# Tuning a minibinder against a winged helix-turn-helix protein

The target is a winged helix-turn-helix domain-containing protein from Gammaproteobacteria, and the sequence used here may be just one domain of it.

Target sequence: AGRSRAVPAHQLRGRRRLTRKEYAVLAALARHLGRVVTQQQLLKDIWGPTHVEDTHYLRVVVGHLRQKLGDDPASPRFLVTEAGVGYRLRDS

The site is a hydrophobic patch, built from helices and neighbouring loops and bordered by arginines. Facing it is a helical minibinder of 76 residues.

Starting binder: MSEEEKVIEERMGVFLVLLKLLLGRKDVRKEAGELLKDFLEDLQEVIDGAEVSEKIKKNLKEMVKIFNEVVKKKLQ

Structure prediction before any mutation:
Amino acid sequence: AGRSRAVPAHQLRGRRRLTRKEYAVLAALARHLGRVVTQQQLLKDIWGPTHVEDTHYLRVVVGHLRQKLGDDPASPRFLVTEAGVGYRLRDS
Amino acid sequence: MSEEEKVIEERMGVFLVLLKLLLGRKDVRKEAGELLKDFLEDLQEVIDGAEVSEKIKKNLKEMVKIFNEVVKKKLQ
Repeated sequence: AGRSRAVPAHQLRGRRRLTRKEYAVLAALARHLGRVVTQQQLLKDIWGPTHVEDTHYLRVVVGHLRQKLGDDPASPRFLVTEAGVGYRLRDS
Repeated sequence: MSEEEKVIEERMGVFLVLLKLLLGRKDVRKEAGELLKDFLEDLQEVIDGAEVSEKIKKNLKEMVKIFNEVVKKKLQ
């Protein structure tokens, strides 16, 4: 293989690693691929029932997921925001 | 099912969905491929630390190896 393998590259791979919350959000959306999962459900399941109104926690996590997926919220290829409702992982 | 088995199952499910997207969509190939490599490394670490039989660990490690080869081929 003719690929470049600069030493810093393998030391930088952890920067694209997902946090526990990011994994949990992505997993929830993946279980319902192509369907909307409500923000209240995501918050309840991942942050707990006392946080179902803390939509900013979820918004931050989704923003980080988009960065790591190379997704543009204005033209989403993976993560779609359903305004006021929740999020969906696109199946196509 | 143990807590560790549930974590492995969850990560496998995410990996398979991302692999499906990689296989079906060229517009996200680079980003999905890099994330899939990181997922496989995370999965390997979880498997290595899991309190499951060595037979189960061996089977899971072989599956990760197969997944790694699939990802490599699709990124070519």

At the outset, binder helix 1 runs across target Tyr23, Leu26, Ala27, Ala30 and Leu33. The loop after it meets target Arg77 and Phe78, while helix 2 covers target Leu18 and Leu69 and turns acidic side chains toward target Arg16 and Arg17.

All structures and binding effects here are computed, so they are plausible guesses rather than measurements. Each round mutates the parent, the best design so far, and is judged against it.

## The polar rim and its neighbours

Round 1 makes Arg11Ile in helix 1, and the variant is predicted to bind more weakly. Binder Arg11 lies against target Tyr23, but with isoleucine the binder cannot be placed reliably. Perhaps a long, flexible side chain covers that ring in a way a short, branched one cannot.

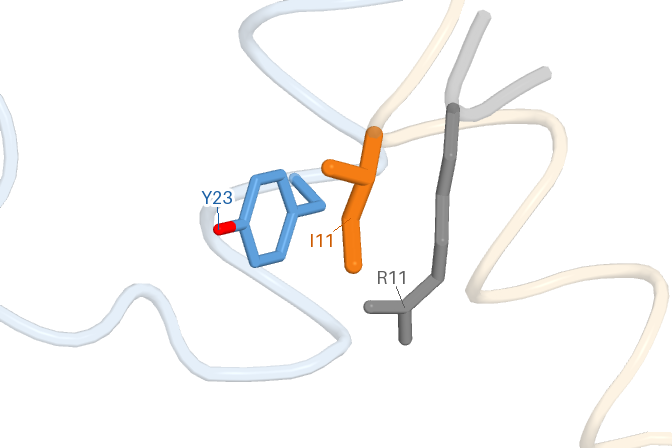
Arg11Ile beside target Tyr23, with the old side chain gray, the new one orange and target residues blue. Throughout, dashed lines are the polar contacts of just the one model drawn; the description keeps to bonds found in a majority of the models.

Round 2, Glu31Ser in helix 2, leaves predicted binding about the same. The glutamate only grazes target Arg16, Leu69, Gly70 and Arg77, and the serine just reaches target Phe78. Binder Val17 also loses target Leu33. Position 31 seems to contribute little in the starting design, which remains the parent.

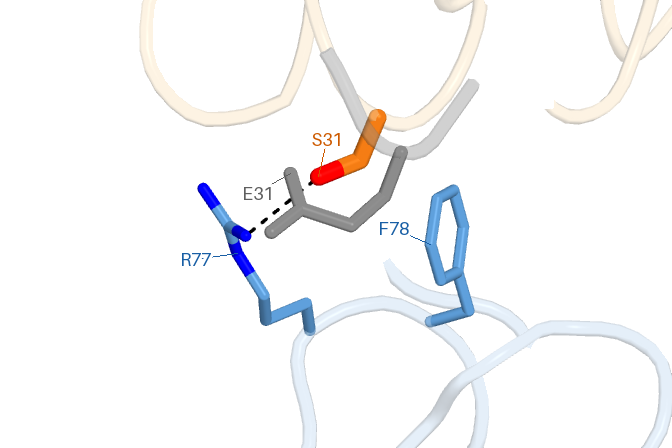
Glu31Ser near target Arg77 and Phe78, with the old binder laid onto the new pose.

Round 3 pairs Leu21Ile in helix 1 with Glu34Lys in helix 2, and modelled binding is essentially unchanged. Position 21 exchanges target Phe78 and Asp91 for target Leu89, so it still has a hydrophobic partner. The lysine gives up the salt bridge to target Arg16, suggesting that this pairing is dispensable.

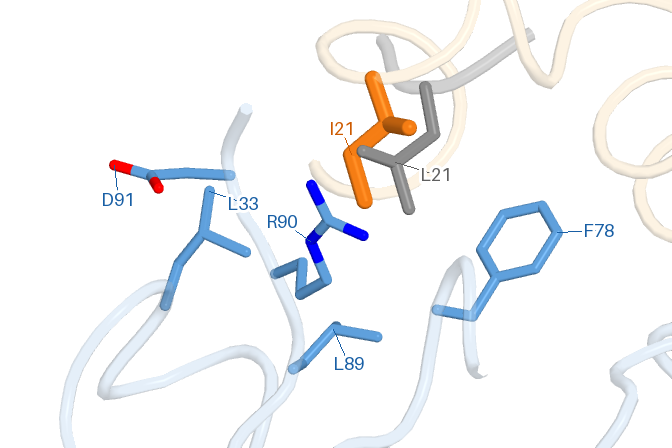
Leu21Ile among target Leu33, Phe78, Leu89 and Asp91.

In round 4, Glu31Ser returns with Asp38Asn, also in helix 2, and the variant is predicted to bind much like the parent. This time the serine hydrogen-bonds to target Arg77, while position 38 moves from target Arg17 to Arg16. Removing two negative charges beside these arginines has no evident net cost.

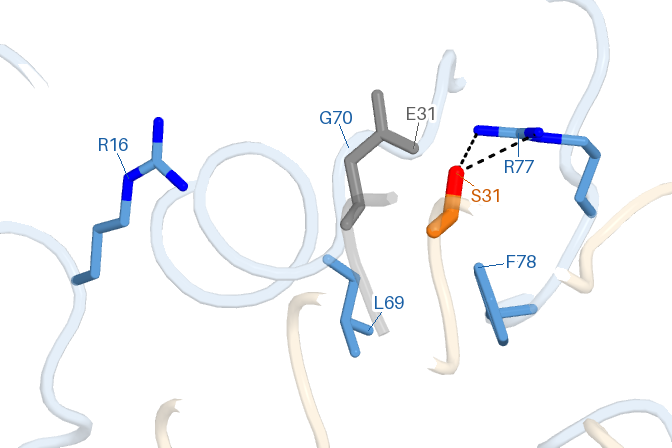
Glu31Ser with target Arg16, Leu69, Arg77 and Phe78.

Round 5 combines Glu10Arg and Leu21Ile in helix 1, and the design is expected to bind more weakly. In the parent, Glu10 rests on target Ala27 and Leu21 on target Phe78 and Asp91; the variant has no dependable docking arrangement. Since Leu21Ile is tolerated in round 3, suspicion falls on adding an arginine against an arginine-rich target, though that mutation is not tested alone.

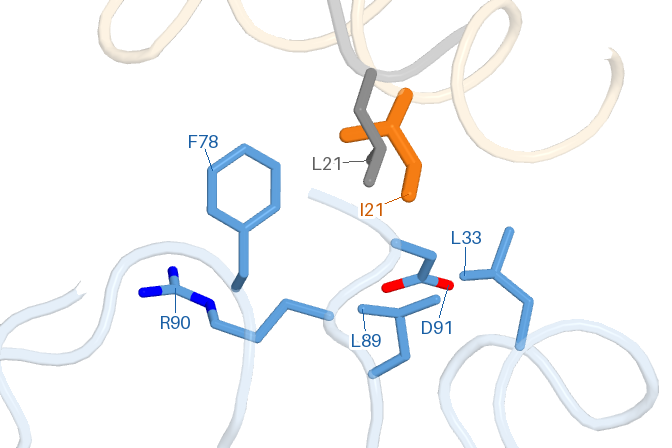
Leu21Ile shown with target Leu33, Phe78, Leu89 and Asp91.

## Helix 2 and the supporting helix

Round 6 tries Asp38Leu, with no appreciable change in predicted binding. The leucine leans on target Arg16 instead of Arg17, and binder Glu34 loses its salt bridge to that Arg16. With both asparagine and leucine tolerated, position 38 appears not to need a charge.

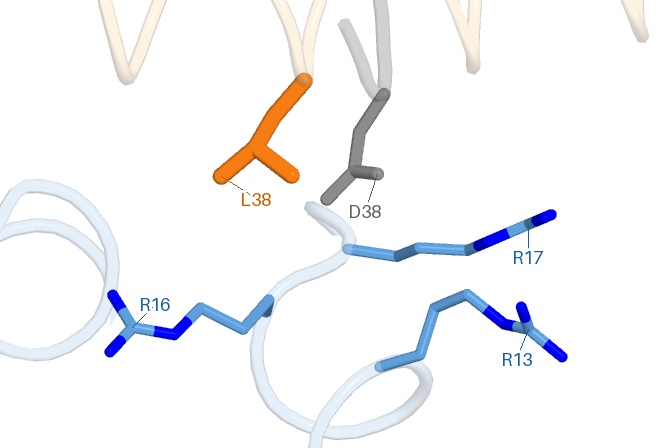
Asp38Leu near target Arg13, Arg16 and Arg17.

Ile66Leu, in round 7, is predicted to bind about as well as the parent. This helix 3 position has no lasting contact with the target in either form, and the fold presumably accepts one similar hydrophobic side chain for another.

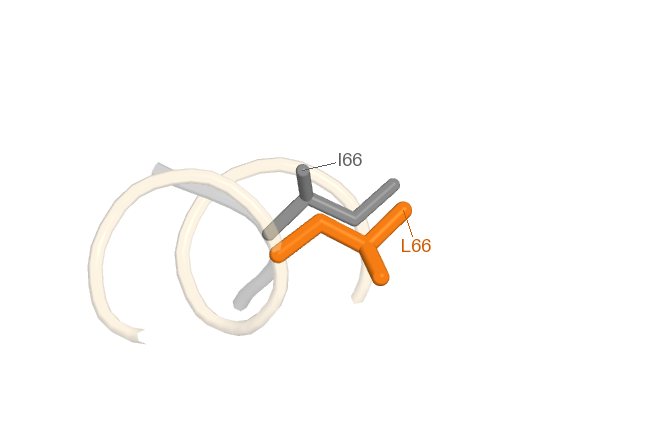
Ile66Leu, with no target residue close enough to draw.

Round 8 puts Glu34Lys and Glu41His into helix 2, and computed binding stays level. The salt bridges from these positions to target Arg16 and Arg17 disappear: the lysine only brushes Arg16, and the histidine finds no steady partner. Exposed ion pairs often yield little because water competes for them, which may apply here.

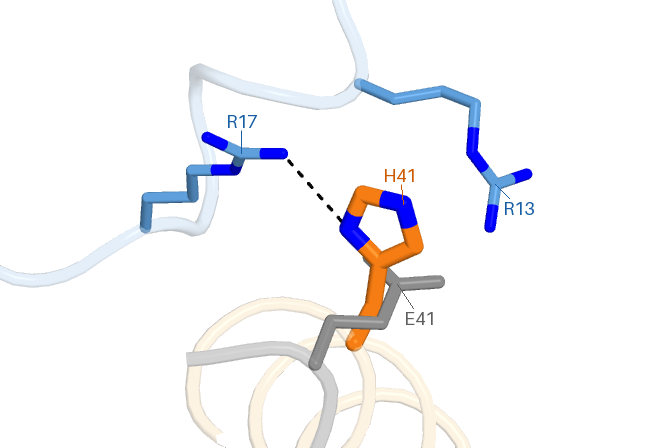
Glu41His near target Arg13 and Arg17.

## The hydrophobic patch and its edge

Round 9 brings Leu21Asn in helix 1 and Leu35Phe in helix 2, and the design is predicted to bind more tightly. Binder Leu35 touches target Leu18 and Leu69, whereas the phenylalanine reaches target Leu26, Lys68 and Leu69. Position 21 leaves target Phe78 and Asp91 for target Leu33, which binder Val17 no longer contacts.

A broad aromatic ring plausibly fills the space between the target's leucines and the lysine's aliphatic stem better than leucine does. The mutations arrive together, however, so neither can take the credit. Both are carried forward in the new parent.

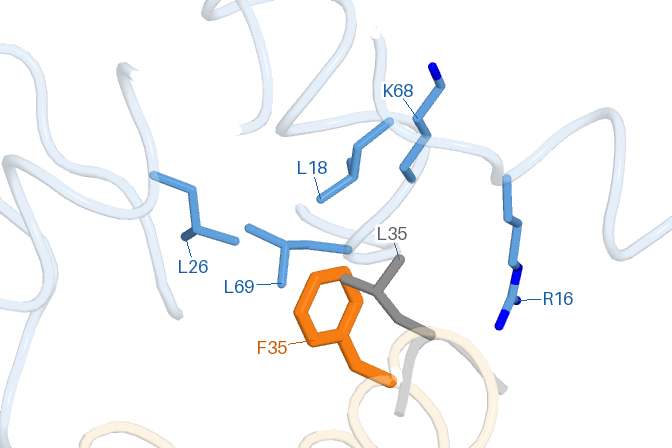
Leu35Phe among target Leu18, Leu26, Lys68 and Leu69.

With Asp42Trp in helix 2, the round 10 variant is predicted to bind more weakly. Tryptophan still lies against target Arg17 but cannot keep the aspartate's salt bridge. Helix 1 gains contacts with target Leu26 and Arg31, while binder Arg25 loses target Ser92 and binder Val28 loses target Phe78. Lost charge, added bulk or both may be responsible.

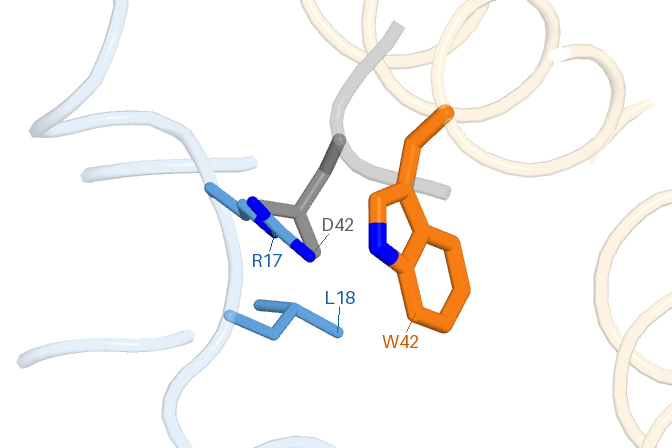
Asp42Trp beside target Arg17 and Leu18.

Round 11 makes Val17Ile in helix 1, and the design is predicted to bind far more tightly. Both side chains sit on target Ala30, so the contacts do not explain the size of the gain. An alanine leaves room above it, and isoleucine's extra carbon may fill that room more snugly. Ile17 joins Asn21 and Phe35 in the parent.

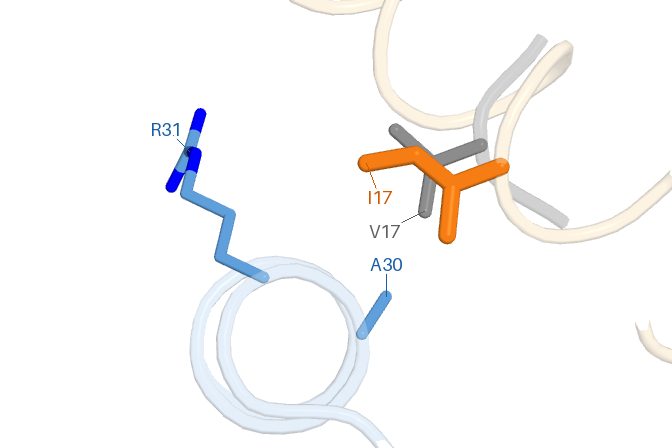
Val17Ile beside target Ala30 and Arg31.

## The binder loop and the acidic stretch of helix 2

Round 12 combines Arg25Met in the loop with Leu43Ile in helix 2, and predicted binding is about unchanged. Binder Arg25 hydrogen-bonds to the backbone of target Arg77 and Arg90 and touches Ser92, but it also sits near Arg90's positive charge. Methionine instead lies against target Arg77 and Phe78, and the binder shifts, bringing its Ile17 onto target Leu33 and Leu89. Nonpolar contact and reduced repulsion may offset the lost hydrogen bonds. Position 43 has no steady target partner either way, and neither mutation is kept.

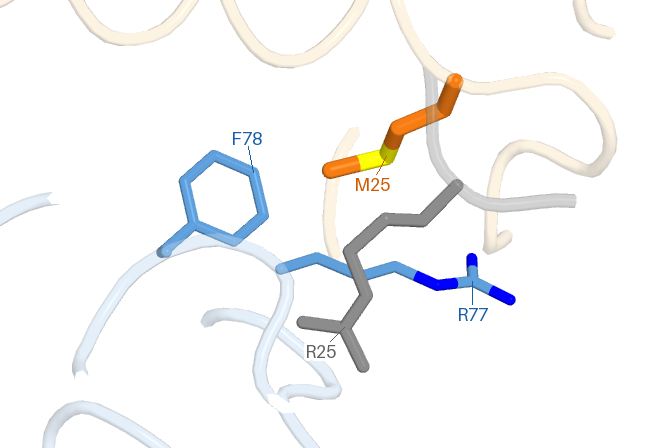
Arg25Met with target Arg77 and Phe78, the old binder superposed on the new pose.

Asp42Glu, in round 13, is predicted to bind more weakly. In this parent the aspartate rests against target Arg17 and hydrogen-bonds to the backbone of target Leu18. Glutamate only skims them, and binder Phe39 loses target Leu26. Since the charge is preserved, and tryptophan also scores as a loss, the likely requirement is a short side chain with the right reach.

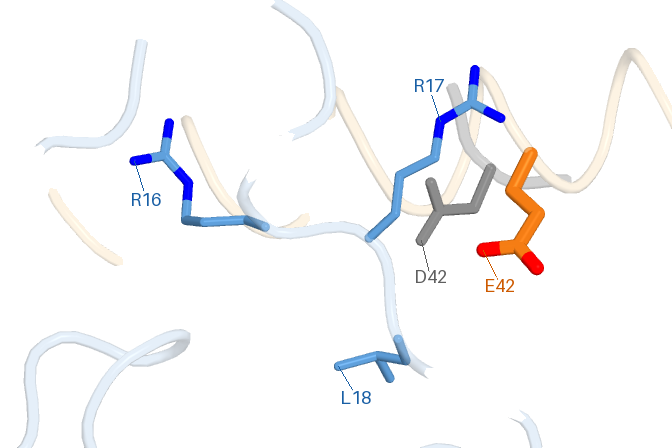
Asp42Glu near target Arg16, Arg17 and Leu18.

Round 14 makes Arg25Glu in the loop and Glu45Asp in helix 2, giving a variant expected to bind more weakly. Binder Asp45 keeps the salt bridge to target Arg17. Binder Glu25 touches target Arg77 but loses the backbone hydrogen bonds, and as the binder moves, its Val28 leaves target Phe78. Glutamate may suffer from offering neither arginine's donors nor methionine's nonpolar surface, though the shorter Asp45 could contribute.

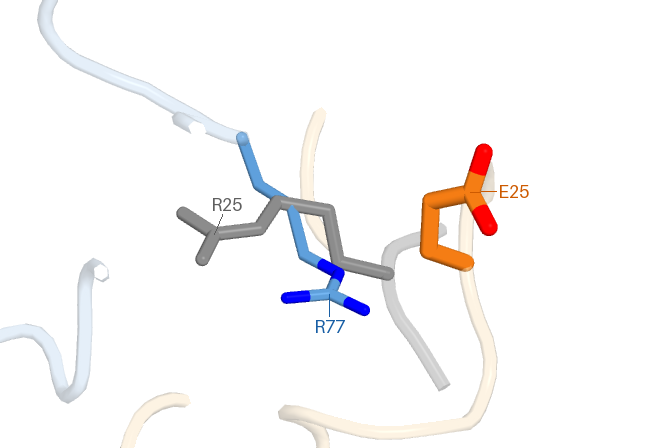
Arg25Glu beside target Arg77, with the old binder laid onto the new pose.

Round 15 introduces Glu31Trp and Glu41Trp, and the design is predicted to bind far more weakly. In this parent the glutamates form salt bridges with target Arg77 and Arg13, respectively, and both are lost. Binder Trp31 settles on target Leu69 and Gly70, hydrogen-bonding to the former's backbone, while binder Trp41 stays against Arg13. Binder Phe39 loses target Leu18 and Leu26, and binder Val14 loses target Tyr23, so bulk at the rim may be prying the centre apart.

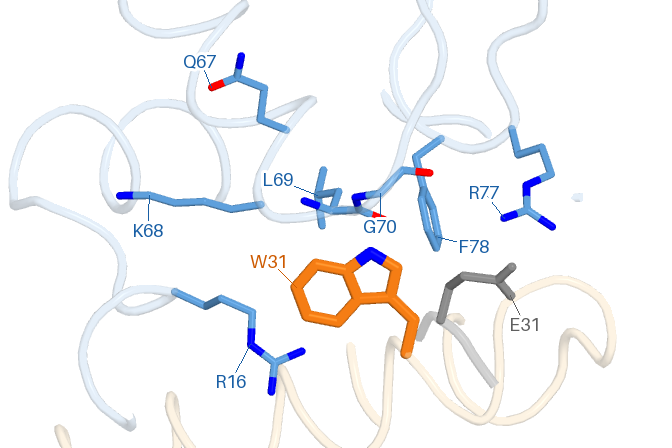
Glu31Trp among target Leu69, Gly70, Arg77 and Phe78.

## Helix 3, behind the interface

The round 16 mutation, Leu60Tyr, is predicted to make the design bind much more weakly. Neither residue has a steady target contact, so the effect appears indirect. Binder Val28 loses target Arg77 and Phe78, and the salt bridge to Arg77 passes from binder Glu31 to Asp27. New contacts from binder Asn21 and Arg25 do not make up the difference. A larger, more polar side chain may disturb the helical bundle that supports the loop.

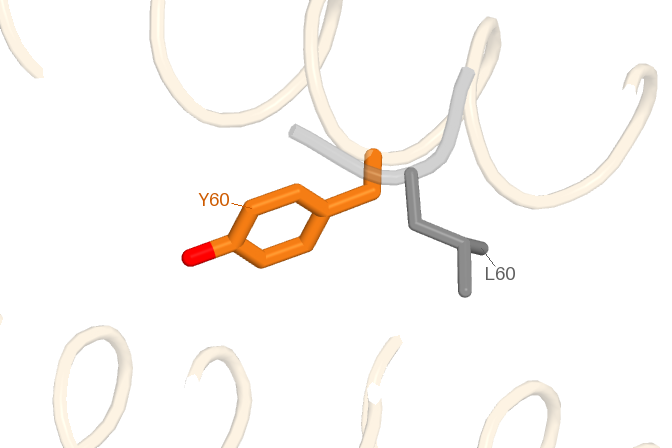
Leu60Tyr, with no target residue near enough to show.

## Helix 1, the loop and the rim

Round 17 pairs Leu18Ala in helix 1 with Val28Phe in the loop, and the variant is modelled to bind far more weakly. In the parent, binder Leu18 contacts target Leu26, and binder Val28 fits against target Arg77 and Phe78. The variant yields no trustworthy placement. A cavity left by alanine and crowding from phenylalanine are both plausible causes, and cannot be separated here.

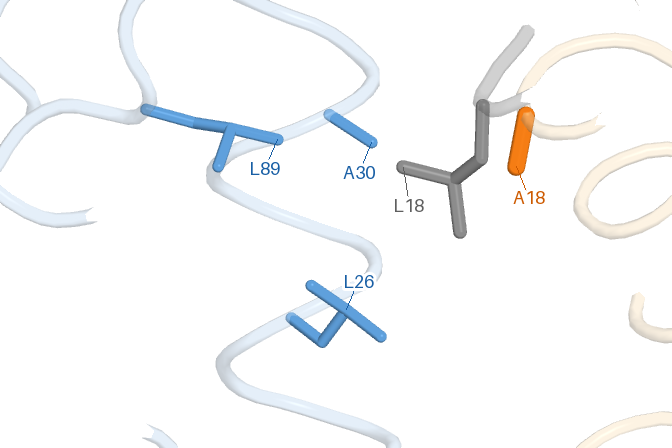
Leu18Ala near target Leu26, Ala30 and Leu89, with the variant laid onto the earlier design's pose.

Arg25Ala and Glu41Lys come together in round 18, and the design is predicted to bind more weakly. Alanine still touches target Arg77, but the arginine's hydrogen bonds are gone and the binder shifts. Lysine gives up the salt bridge to target Arg13 and lies against target Arg15. The loss could reflect too little side chain at position 25, a positive charge among arginines, or both.

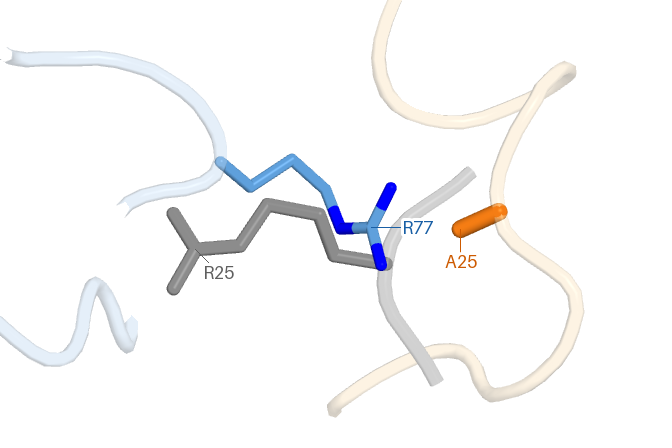
Arg25Ala beside target Arg77, the old binder superposed on the new pose.

Round 19 makes Glu10Phe in helix 1 and Glu31Val in helix 2, and the result is predicted to bind far more weakly. The parent's Glu10 makes only glancing contact with target Tyr23 and Arg31, while its Glu31 pairs with target Arg77 and touches Phe78. The variant's position on the target is too uncertain to interpret. Hydrophobic residues may suit this charged rim poorly, but neither mutation is isolated.

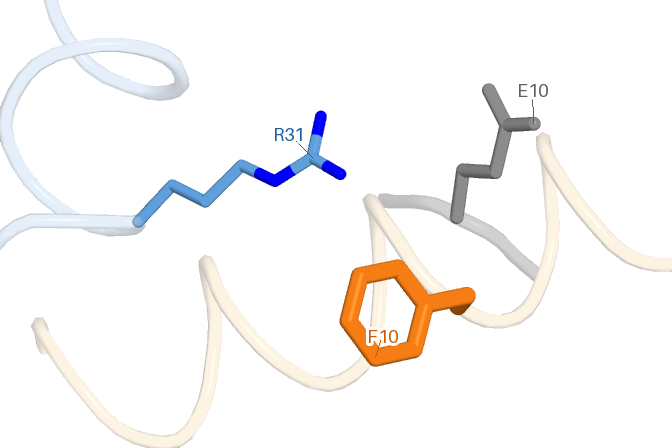
Glu10Phe near target Arg31.

## The interface as a whole

The best design is the one from round 11, carrying Val17Ile, Leu21Asn and Leu35Phe. It is predicted to bind far more tightly than the start, and its interface is modelled with confidence.

Final binder: MSEEEKVIEERMGVFLILLKNLLGRKDVRKEAGEFLKDFLEDLQEVIDGAEVSEKIKKNLKEMVKIFNEVVKKKLQ

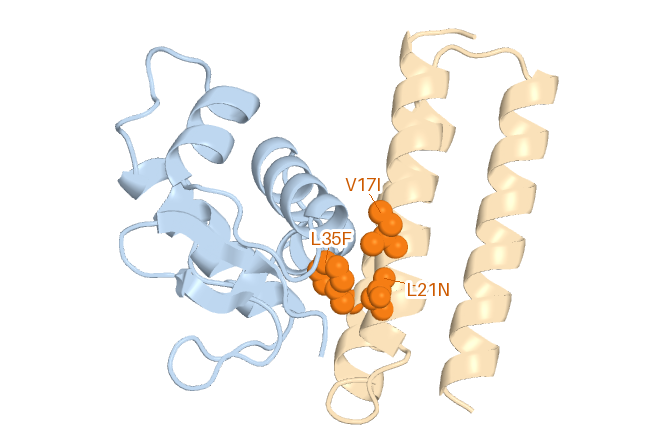
The final complex, with the target pale blue, the binder pale orange and side chains that differ from the start as orange spheres.

The predictions favor a closely fitted hydrophobic centre. The clearest preference is for isoleucine over valine at binder position 17, above target Ala30. Binder Phe35, against target Leu18, Leu26, Lys68 and Leu69, is favored in combination with binder Asn21 beside target Leu33. Binder Val14, Leu18 and Phe39 complete this surface, with binder Arg11 on target Tyr23 and binder Val28 on target Phe78.

Around that centre, the predictions favor well-placed polar groups over charge alone. Binder position 42 does best with the short aspartate, which reaches the backbone of target Leu18. Position 25 accepts a long side chain, arginine or methionine, although every variant replacing the arginine shifts the pose. The acids at binder positions 34 and 38 look replaceable in the starting design. So do Glu31 and Glu41, but in the final design they pair with target Arg77 and Arg13 and seem worth keeping.

The single mutations to avoid are isoleucine at binder position 11, larger residues at 42 and tyrosine at 60, away from the target. With less certainty, because the evidence comes from paired mutations, the predictions also disfavor arginine or phenylalanine at 10, hydrophobic replacements at 31, tryptophan or lysine at 41, alanine or glutamate at 25, and shrinking binder Leu18 while enlarging Val28.